# Mutating a minibinder against Streptococcus SecB

A leucine on a target loop, surrounded by binder side chains, marks this site on the Streptococcus preprotein translocase subunit SecB. All structures and binding changes here are computed, and none is confirmed by experiment.

Target sequence: MDDYRAKITFSNYMVTELHYEQNSNYDFDAEKLDVDFNIKSKVQISQTNAAVSLSVICGREDNSECPFIIRVSLMGIFEYEGNIKSEEAKSLLTTNAIAILFPYLRSLVSDISGKSNIYPQYRLPLINVVAMLKENDDIEVIDIDE

Starting 65-residue minibinder: SELAKLGRENRAIWPNASFDEKRQIAEYLLKYQPLLADDFDEAVENGDEKLLKLVFMDITTFLEQ

Predicted structure:
């Protein structure tokens, strides 16, 4: 195909934070569980590759209906070939790259929340995560090369 | 690549496919992203075409990289 017009290629990801703790402010008499989440991304761009981080915090300490706090972060490495223009790389890394990583973030949250052995497994909903991040201005782009 | 072509071909079919055809397409594609199996099952059980499309789009984005 036309690999000379470079596209981004997902290499792999690494987990950079995996954290679970019970919420000491949780009301054991609560009638329902209320766990919200906040996701953010950081895109670090160099000449031939990029590191895209995707992080989530599930739960808040000040919510007595929330039984735990979960923090998960991962970093994906993406490579590109040829003379990809900076704006084209930024566009793909802030859209496709984030979408590629989201199922892995969701899997990690599901896995770690399942270890509580007392609360139901927590699943991040499947959403248009790119649209949400852009609406919330939660994508930070850093050009590492000068 | 062969996987990118698979993604593009199914994206071309999707807009005019019935819900059952969309279900069959997404079910086949799950082998490329098994992490979405629970979301697929939820979408089918509830007749949730929006969720089914999210499953489909996520997988095809992965295939077309």
């Amino acid at each position: 195909m036309d690999d000379y017009r470079a596209k981004i290629t997902f290499s792999n990801y690494m987990v950079t934070e995996l954290h679970y703790e019970q919420n000491s402010n949780y009301d054991f008499d609560a009638e329902k569980l209320d766990v919200d989440f906040n996701i953010k991304s950081k895109v670090q761009i160099s000449q031939t590759n990029a590191a895209v981080s995707l992080s989530v915090i599930c739960g808040r300490e000040d919510n007595s209906e929330c039984p735990f706090i979960i923090r998960v972060s991962l970093m994906g490495i993406f490579e590109y070939e040829g003379n990809i223009k900076s704006e084209e790389a930024k566009s793909l890394l802030t859209t496709n790259a984030i979408a590629i990583l989201f199922p892995y973030l969701r899997s990690l949250v599901s896995d770690i929340s399942g270890k509580s052995n007392i609360y139901p497994q927590y699943r991040l909903p499947l959403i248009n995560v790119v649209a949400m991040l852009k609406e919330n201005d939660d994508i930070e782009v850093i050009d590492i090369d000068e | 690549s062969e996987l990118a072509k698979l993604g593009r071909e199914n994206r071309a079919i999707w807009p005019n496919a019935s819900f059952d055809e969309k279900r069959q397409i997404a079910e086949y594609l799950l082998k490329y992203q098994p992490l979405l199996a629970d979301d697929f099952d939820e979408a089918v059980e509830n007749g949730d075409e929006k969720l089914l499309k999210l499953v489909f789009m996520d997988i095809t984005t992965f295939l077309e990289q």

That leucine is target L126. The site also includes a helical stretch from N96 to S107, the loop residue R123 and a strand carrying F10. Each candidate mutates the working design, meaning the best binder so far, and its mutations are kept only if it improves on that design.

## R8Q

Binder R8, in helix 1, grazes target M1. With glutamine there, the predicted hold is about the same. Q8 only brushes target R5, suggesting a peripheral position, and R8 stays.

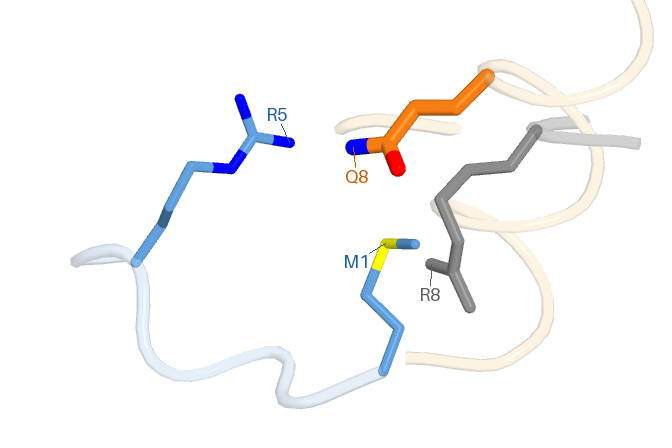
R8Q near target M1 and R5, with the old side chain gray, the new one orange and target residues blue. Here and below, any dashes link polar atoms that lie close in one sampled model; some don't hold up in repeat predictions, and the text doesn't count them.

## L35K and D39P

Binder loop residue L35 rests against target P103, Y104 and S107. D39, in helix 3, forms salt bridges with target R106 and R123 and touches L126. Predicted affinity after these mutations falls below the working design's. No reliable pose emerges, but lysine may suit the largely nonpolar patch poorly, while proline removes a charge and may distort the helix.

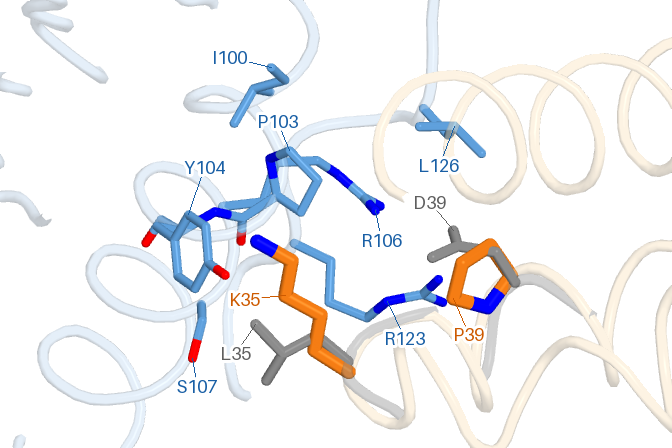
L35K and D39P laid onto the earlier pose, near target P103, Y104, R106 and R123.

## L51Q

Binder L51, in helix 4, lies against target L126. The mutation decreases computed affinity. Glutamine's placement is uncertain, but its polar amide is probably a poorer partner for the target leucine.

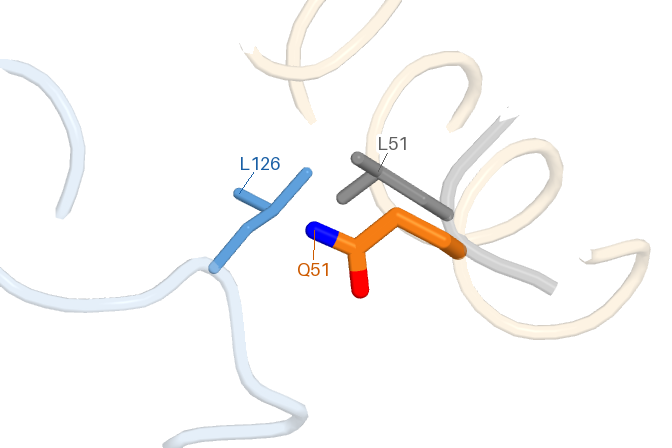
L51Q beside target L126.

## Q33W and L35V

Binder loop residue Q33 skims target P103 and Y104, where L35 packs. The modelled hold becomes looser. Without a dependable pose, tryptophan's bulk and valine's shorter reach both remain possible causes.

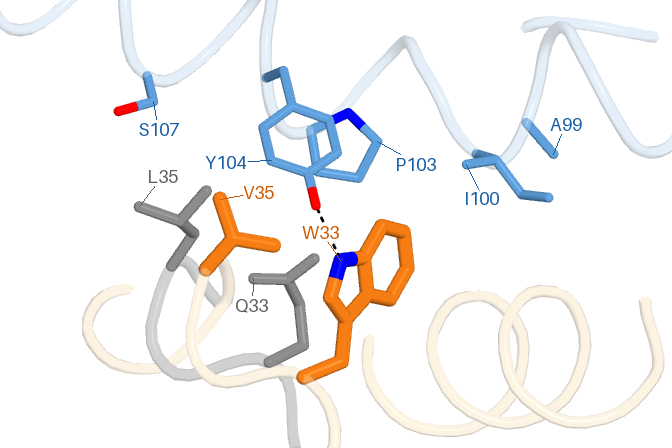
Q33W and L35V near target P103, Y104 and S107.

## G7A and T61I

Binder G7, in helix 1, has no lasting target contact, while T61, in helix 4, touches target N96. Predicted affinity rises above the working design's, and both mutations carry forward. I61 keeps N96 and adds target A99 and I100, plausibly a better nonpolar match. A7 makes no steady contact but could stabilize its helix, so neither mutation earns sole credit.

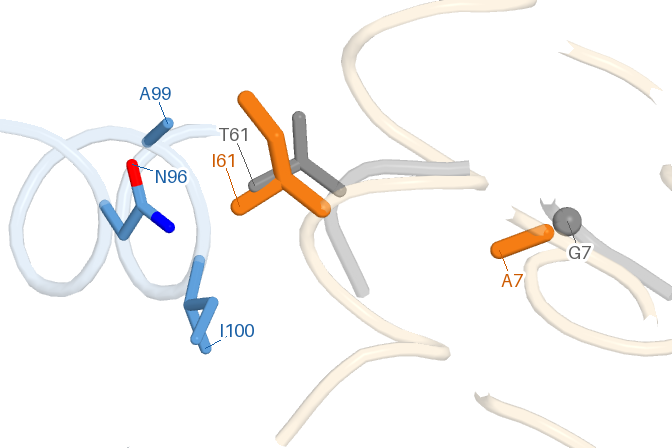
G7A and T61I, with target N96, A99 and I100.

## L35F and Q65M

Binder L35 covers the target's P103 patch, and the terminal Q65 leans on target F10 while hydrogen bonding to its backbone. The pair greatly decreases predicted affinity and leaves the pose unresolved. Phenylalanine may crowd the patch, and methionine lacks glutamine's hydrogen-bonding amide.

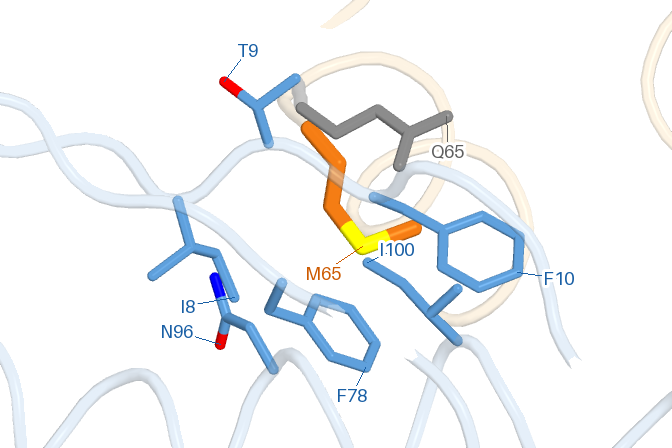
Q65M laid onto the earlier pose, near target I8, F10 and I100.

## L36V and Q65Y

Binder loop residue L36 touches target L126, while Q65 meets F10. The expected hold is much looser. The geometry is uncertain, though valine may fall short of L126 and tyrosine may fit poorly beside the strand.

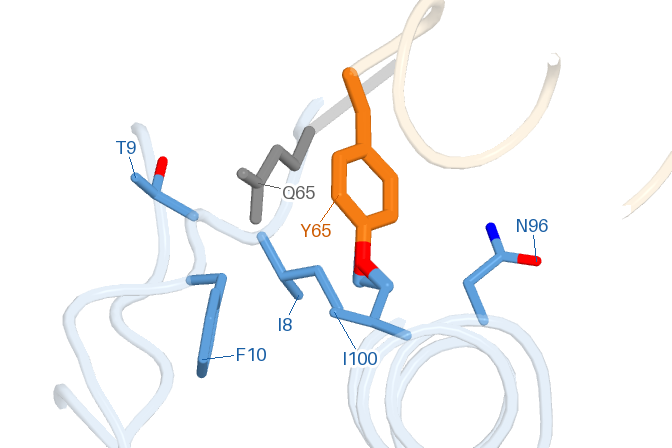
Q65Y near target I8, T9 and F10.

## L36K and Q65L

The same binder contacts with target L126 and F10 are mutated again. Computed affinity stands far below the working design's, with no trustworthy pose. Placing a charge beside L126 could be costly, as could losing the terminal amide.

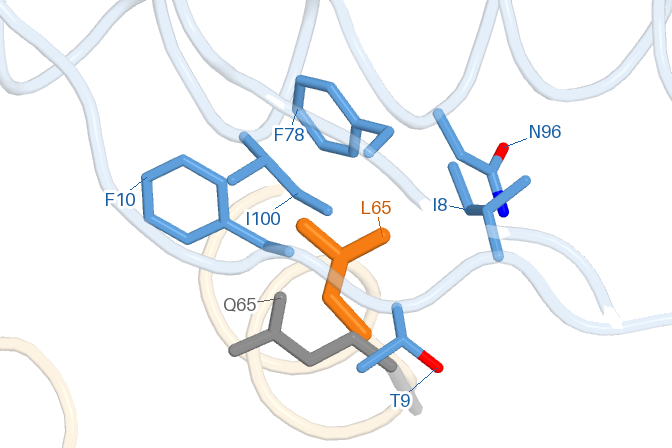
Q65L laid onto the earlier pose, near target F10 and I100.

## D38E and L54Y

Binder D38, in helix 3, forms a salt bridge with target R123, and L54, in helix 4, lies along target L126, I127 and N128. These mutations decrease predicted affinity. The new contacts are unclear. Since glutamate preserves the charge, crowding by tyrosine seems the likelier cause.

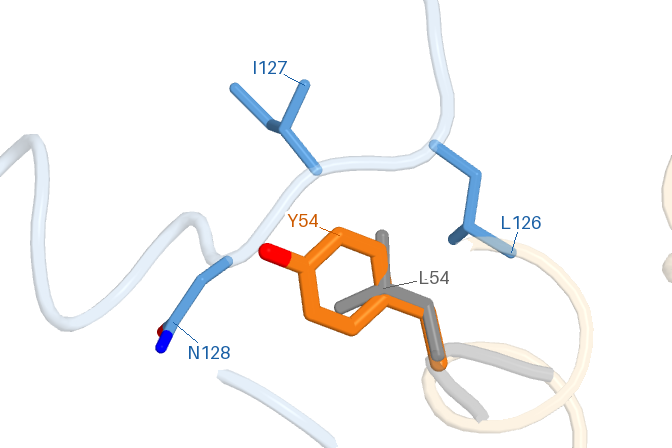
L54Y beside target L126, I127 and N128.

## D39Y

In the working design, binder D39 pairs with target R106 and touches L126. With tyrosine, the predicted hold is far looser. Although the pose is unsettled, this single mutation suggests that the position needs its negative charge, its small size or both.

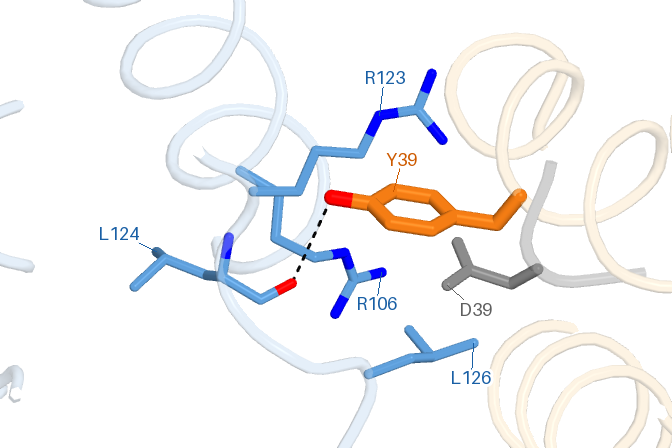
D39Y near target R106, R123 and L126.

## L36I and I61V

Binder L36 meets target L126, and I61 spans target N96, A99 and I100. Modelled affinity drops far below the working design's. No reliable contacts explain so large a loss. Both replacements remain nonpolar, so shape and reach presumably matter at one or both positions.

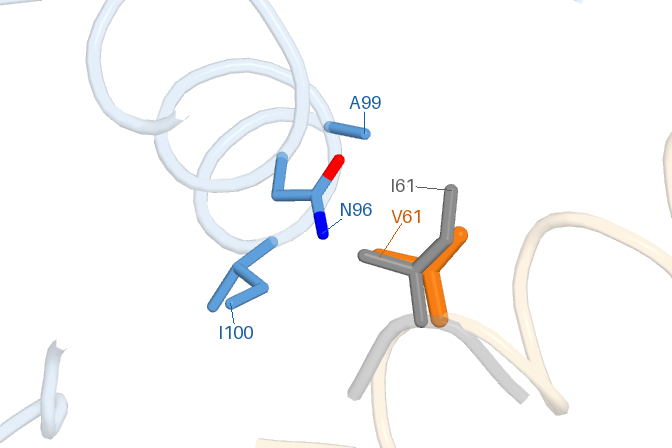
I61V beside target N96, A99 and I100.

## D38E and L63M

Binder D38 pairs with target R123, whereas L63, in helix 4, has no persistent target contact. The mutations increase predicted affinity, and both join the working design. E38 keeps the salt bridge and also packs against R123, perhaps through its extra methylene. M63 gains no steady contact, though an indirect contribution is possible. This also points toward L54Y as the earlier liability.

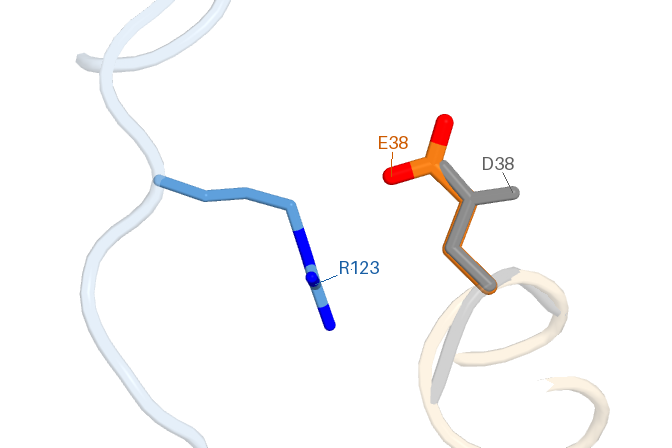
D38E beside target R123.

## E38R and Q65D

Binder E38 engages target R123, and Q65 sits against F10. The computed hold becomes much looser. R38 hydrogen bonds to target Q121 and still touches R123, but repulsion probably replaces the salt bridge's attraction. D65 retains the backbone hydrogen bond yet loses the packing on F10, which may add to the cost.

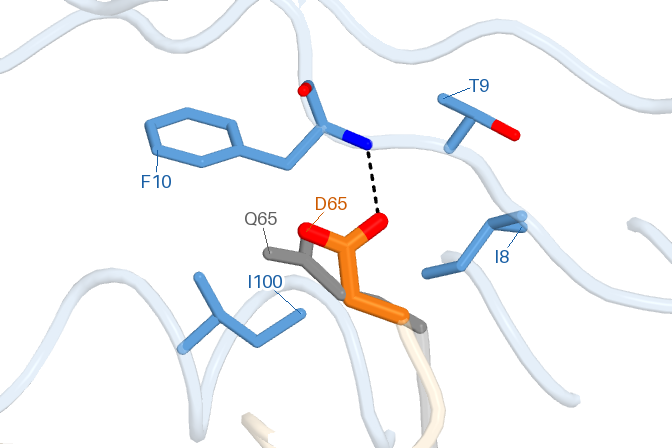
Q65D near target T9, F10 and I100.

## E42A and F62W

Binder E42, in helix 3, forms a salt bridge with target R123, and F62, in helix 4, contacts target I100. Expected affinity slips below the working design's. A42 loses steady contact, while W62 hydrogen bonds to target Y104. That bond may not repay the lost charge pair, or the larger ring may fit less well.

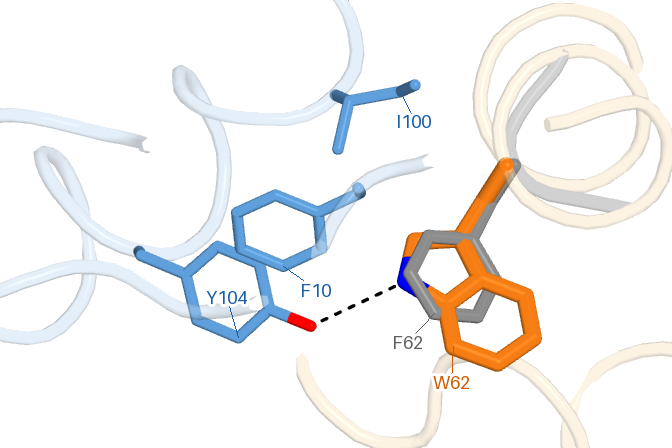
F62W among target F10, I100 and Y104.

## V55Y and D58L

In binder helix 4, V55 presses on target L126, which D58 only grazes. The pair sharply decreases predicted affinity. L58 reaches target A99 and L126, but Y55 scarcely meets L126, and binder L36 shifts from L126 to P103. Disturbed packing around the target leucine probably outweighs the gains.

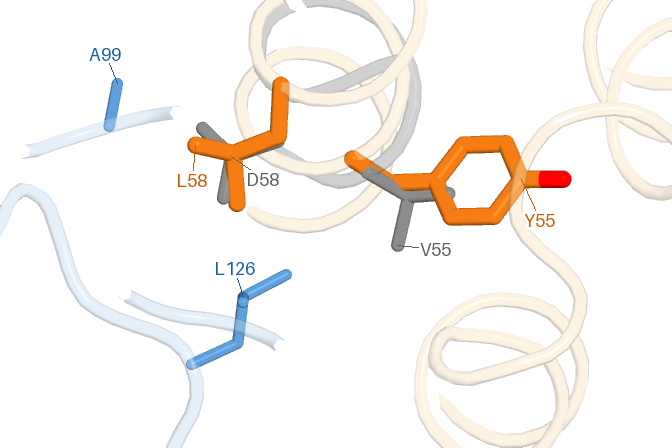
V55Y and D58L near target A99 and L126.

## L35V and D39E

Binder L35 rests on target P103, Y104 and S107, while D39 bridges R106 and R123. The modelled hold is far looser, with no dependable pose. Each mutation preserves chemical character, suggesting that side-chain geometry matters for at least one of them.

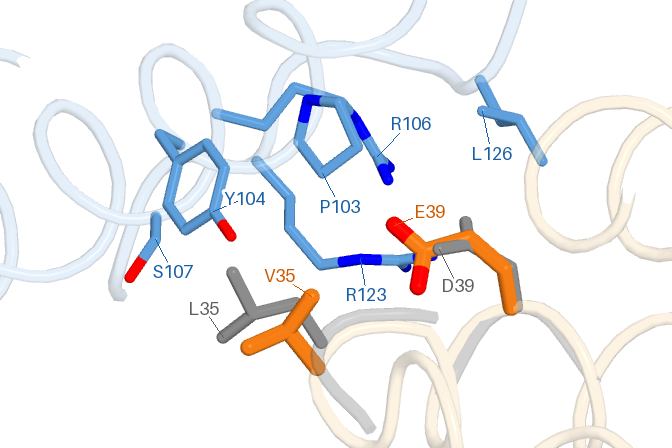
L35V and D39E laid onto the earlier pose, near target P103, Y104, R106 and R123.

## D58M and I61F

Binder D58 brushes target L126, and I61 covers N96, A99 and I100. Predicted affinity stands below the working design's. M58 packs against target F102 and L126, while F61 loses I100. The ring may fit poorly, but its effect cannot be separated from methionine's.

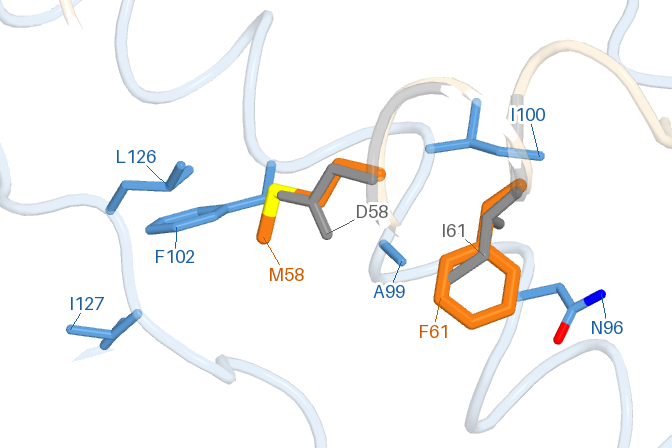
D58M and I61F near target A99, I100, F102 and L126.

## D58Y

Binder D58, with its glancing contact on target L126, now changes alone. The mutation greatly increases predicted affinity and enters the working design. Y58 nestles against target A99, F102, P103 and L126 and hydrogen bonds to the backbone of I127 and V129. Binder L36 also gains P103.

The ring probably fills a nonpolar hollow while its hydroxyl satisfies backbone groups. Leucine and methionine lack that combination, although their accompanying mutations prevent a clean comparison.

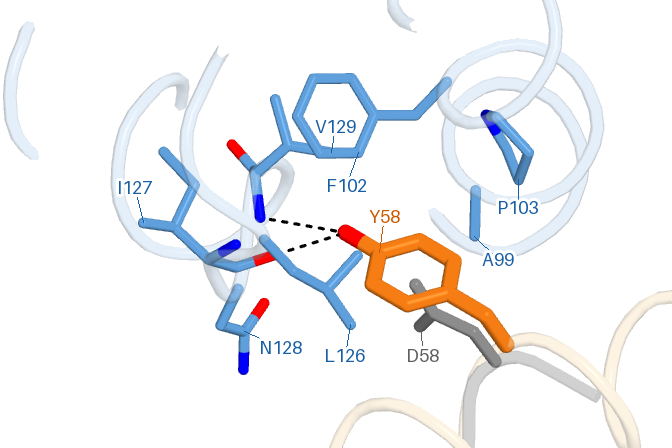
D58Y among target A99, F102, P103, L126, I127 and V129.

## S1Q and Q33Y

Binder S1, at the N-terminus, has no stable target contact, and Q33 lightly touches target P103 and Y104. The predicted hold becomes much looser. Q1 remains unengaged and Y33 packs against P103, but binder L35, L36 and F62 lose target S107, P103 and Y104, respectively. The new ring may displace its neighbours, which would also fit the Q33W candidate.

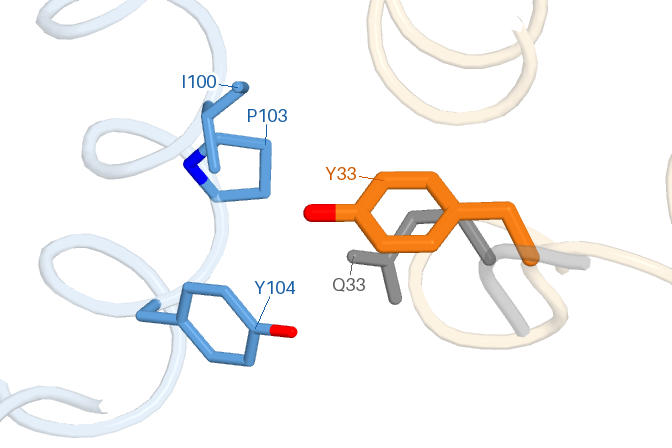
Q33Y near target I100, P103 and Y104.

## The final design

The best design carries G7A, D38E, D58Y, T61I and L63M. Its predicted binding is far better than the starting design's, and its interface is modelled with confidence.

Final sequence: SELAKLARENRAIWPNASFDEKRQIAEYLLKYQPLLAEDFDEAVENGDEKLLKLVFMYITIFMEQ

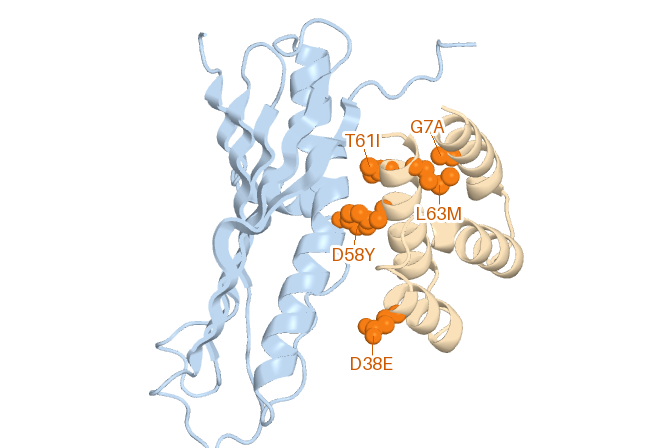
The final complex, with the target pale blue, the binder pale orange and side chains that differ from the start as orange spheres.

## What this target wants from a binder

The predictions favor tyrosine at binder position 58, combining ring packing with hydrogen bonds to the target backbone. Around target L126 they favor leucines at 36, 51 and 54, with a compact valine at 55. Against the target helix they favor L35, I61 and F62. Acidic E38, D39 and E42 suit target R123, with D39 also pairing with R106, and Q65 suits the strand at F10. Of these preferences, only those at 39, 51 and 58 rest on single mutations; the others are inferred from pairs.

The predictions argue against removing or reversing those negative charges, replacing the leucines with polar residues, and adding large rings at 33, 35, 54, 55 or 61. Even conservative swaps deserve caution, because a side chain's shape appears to matter alongside its chemistry.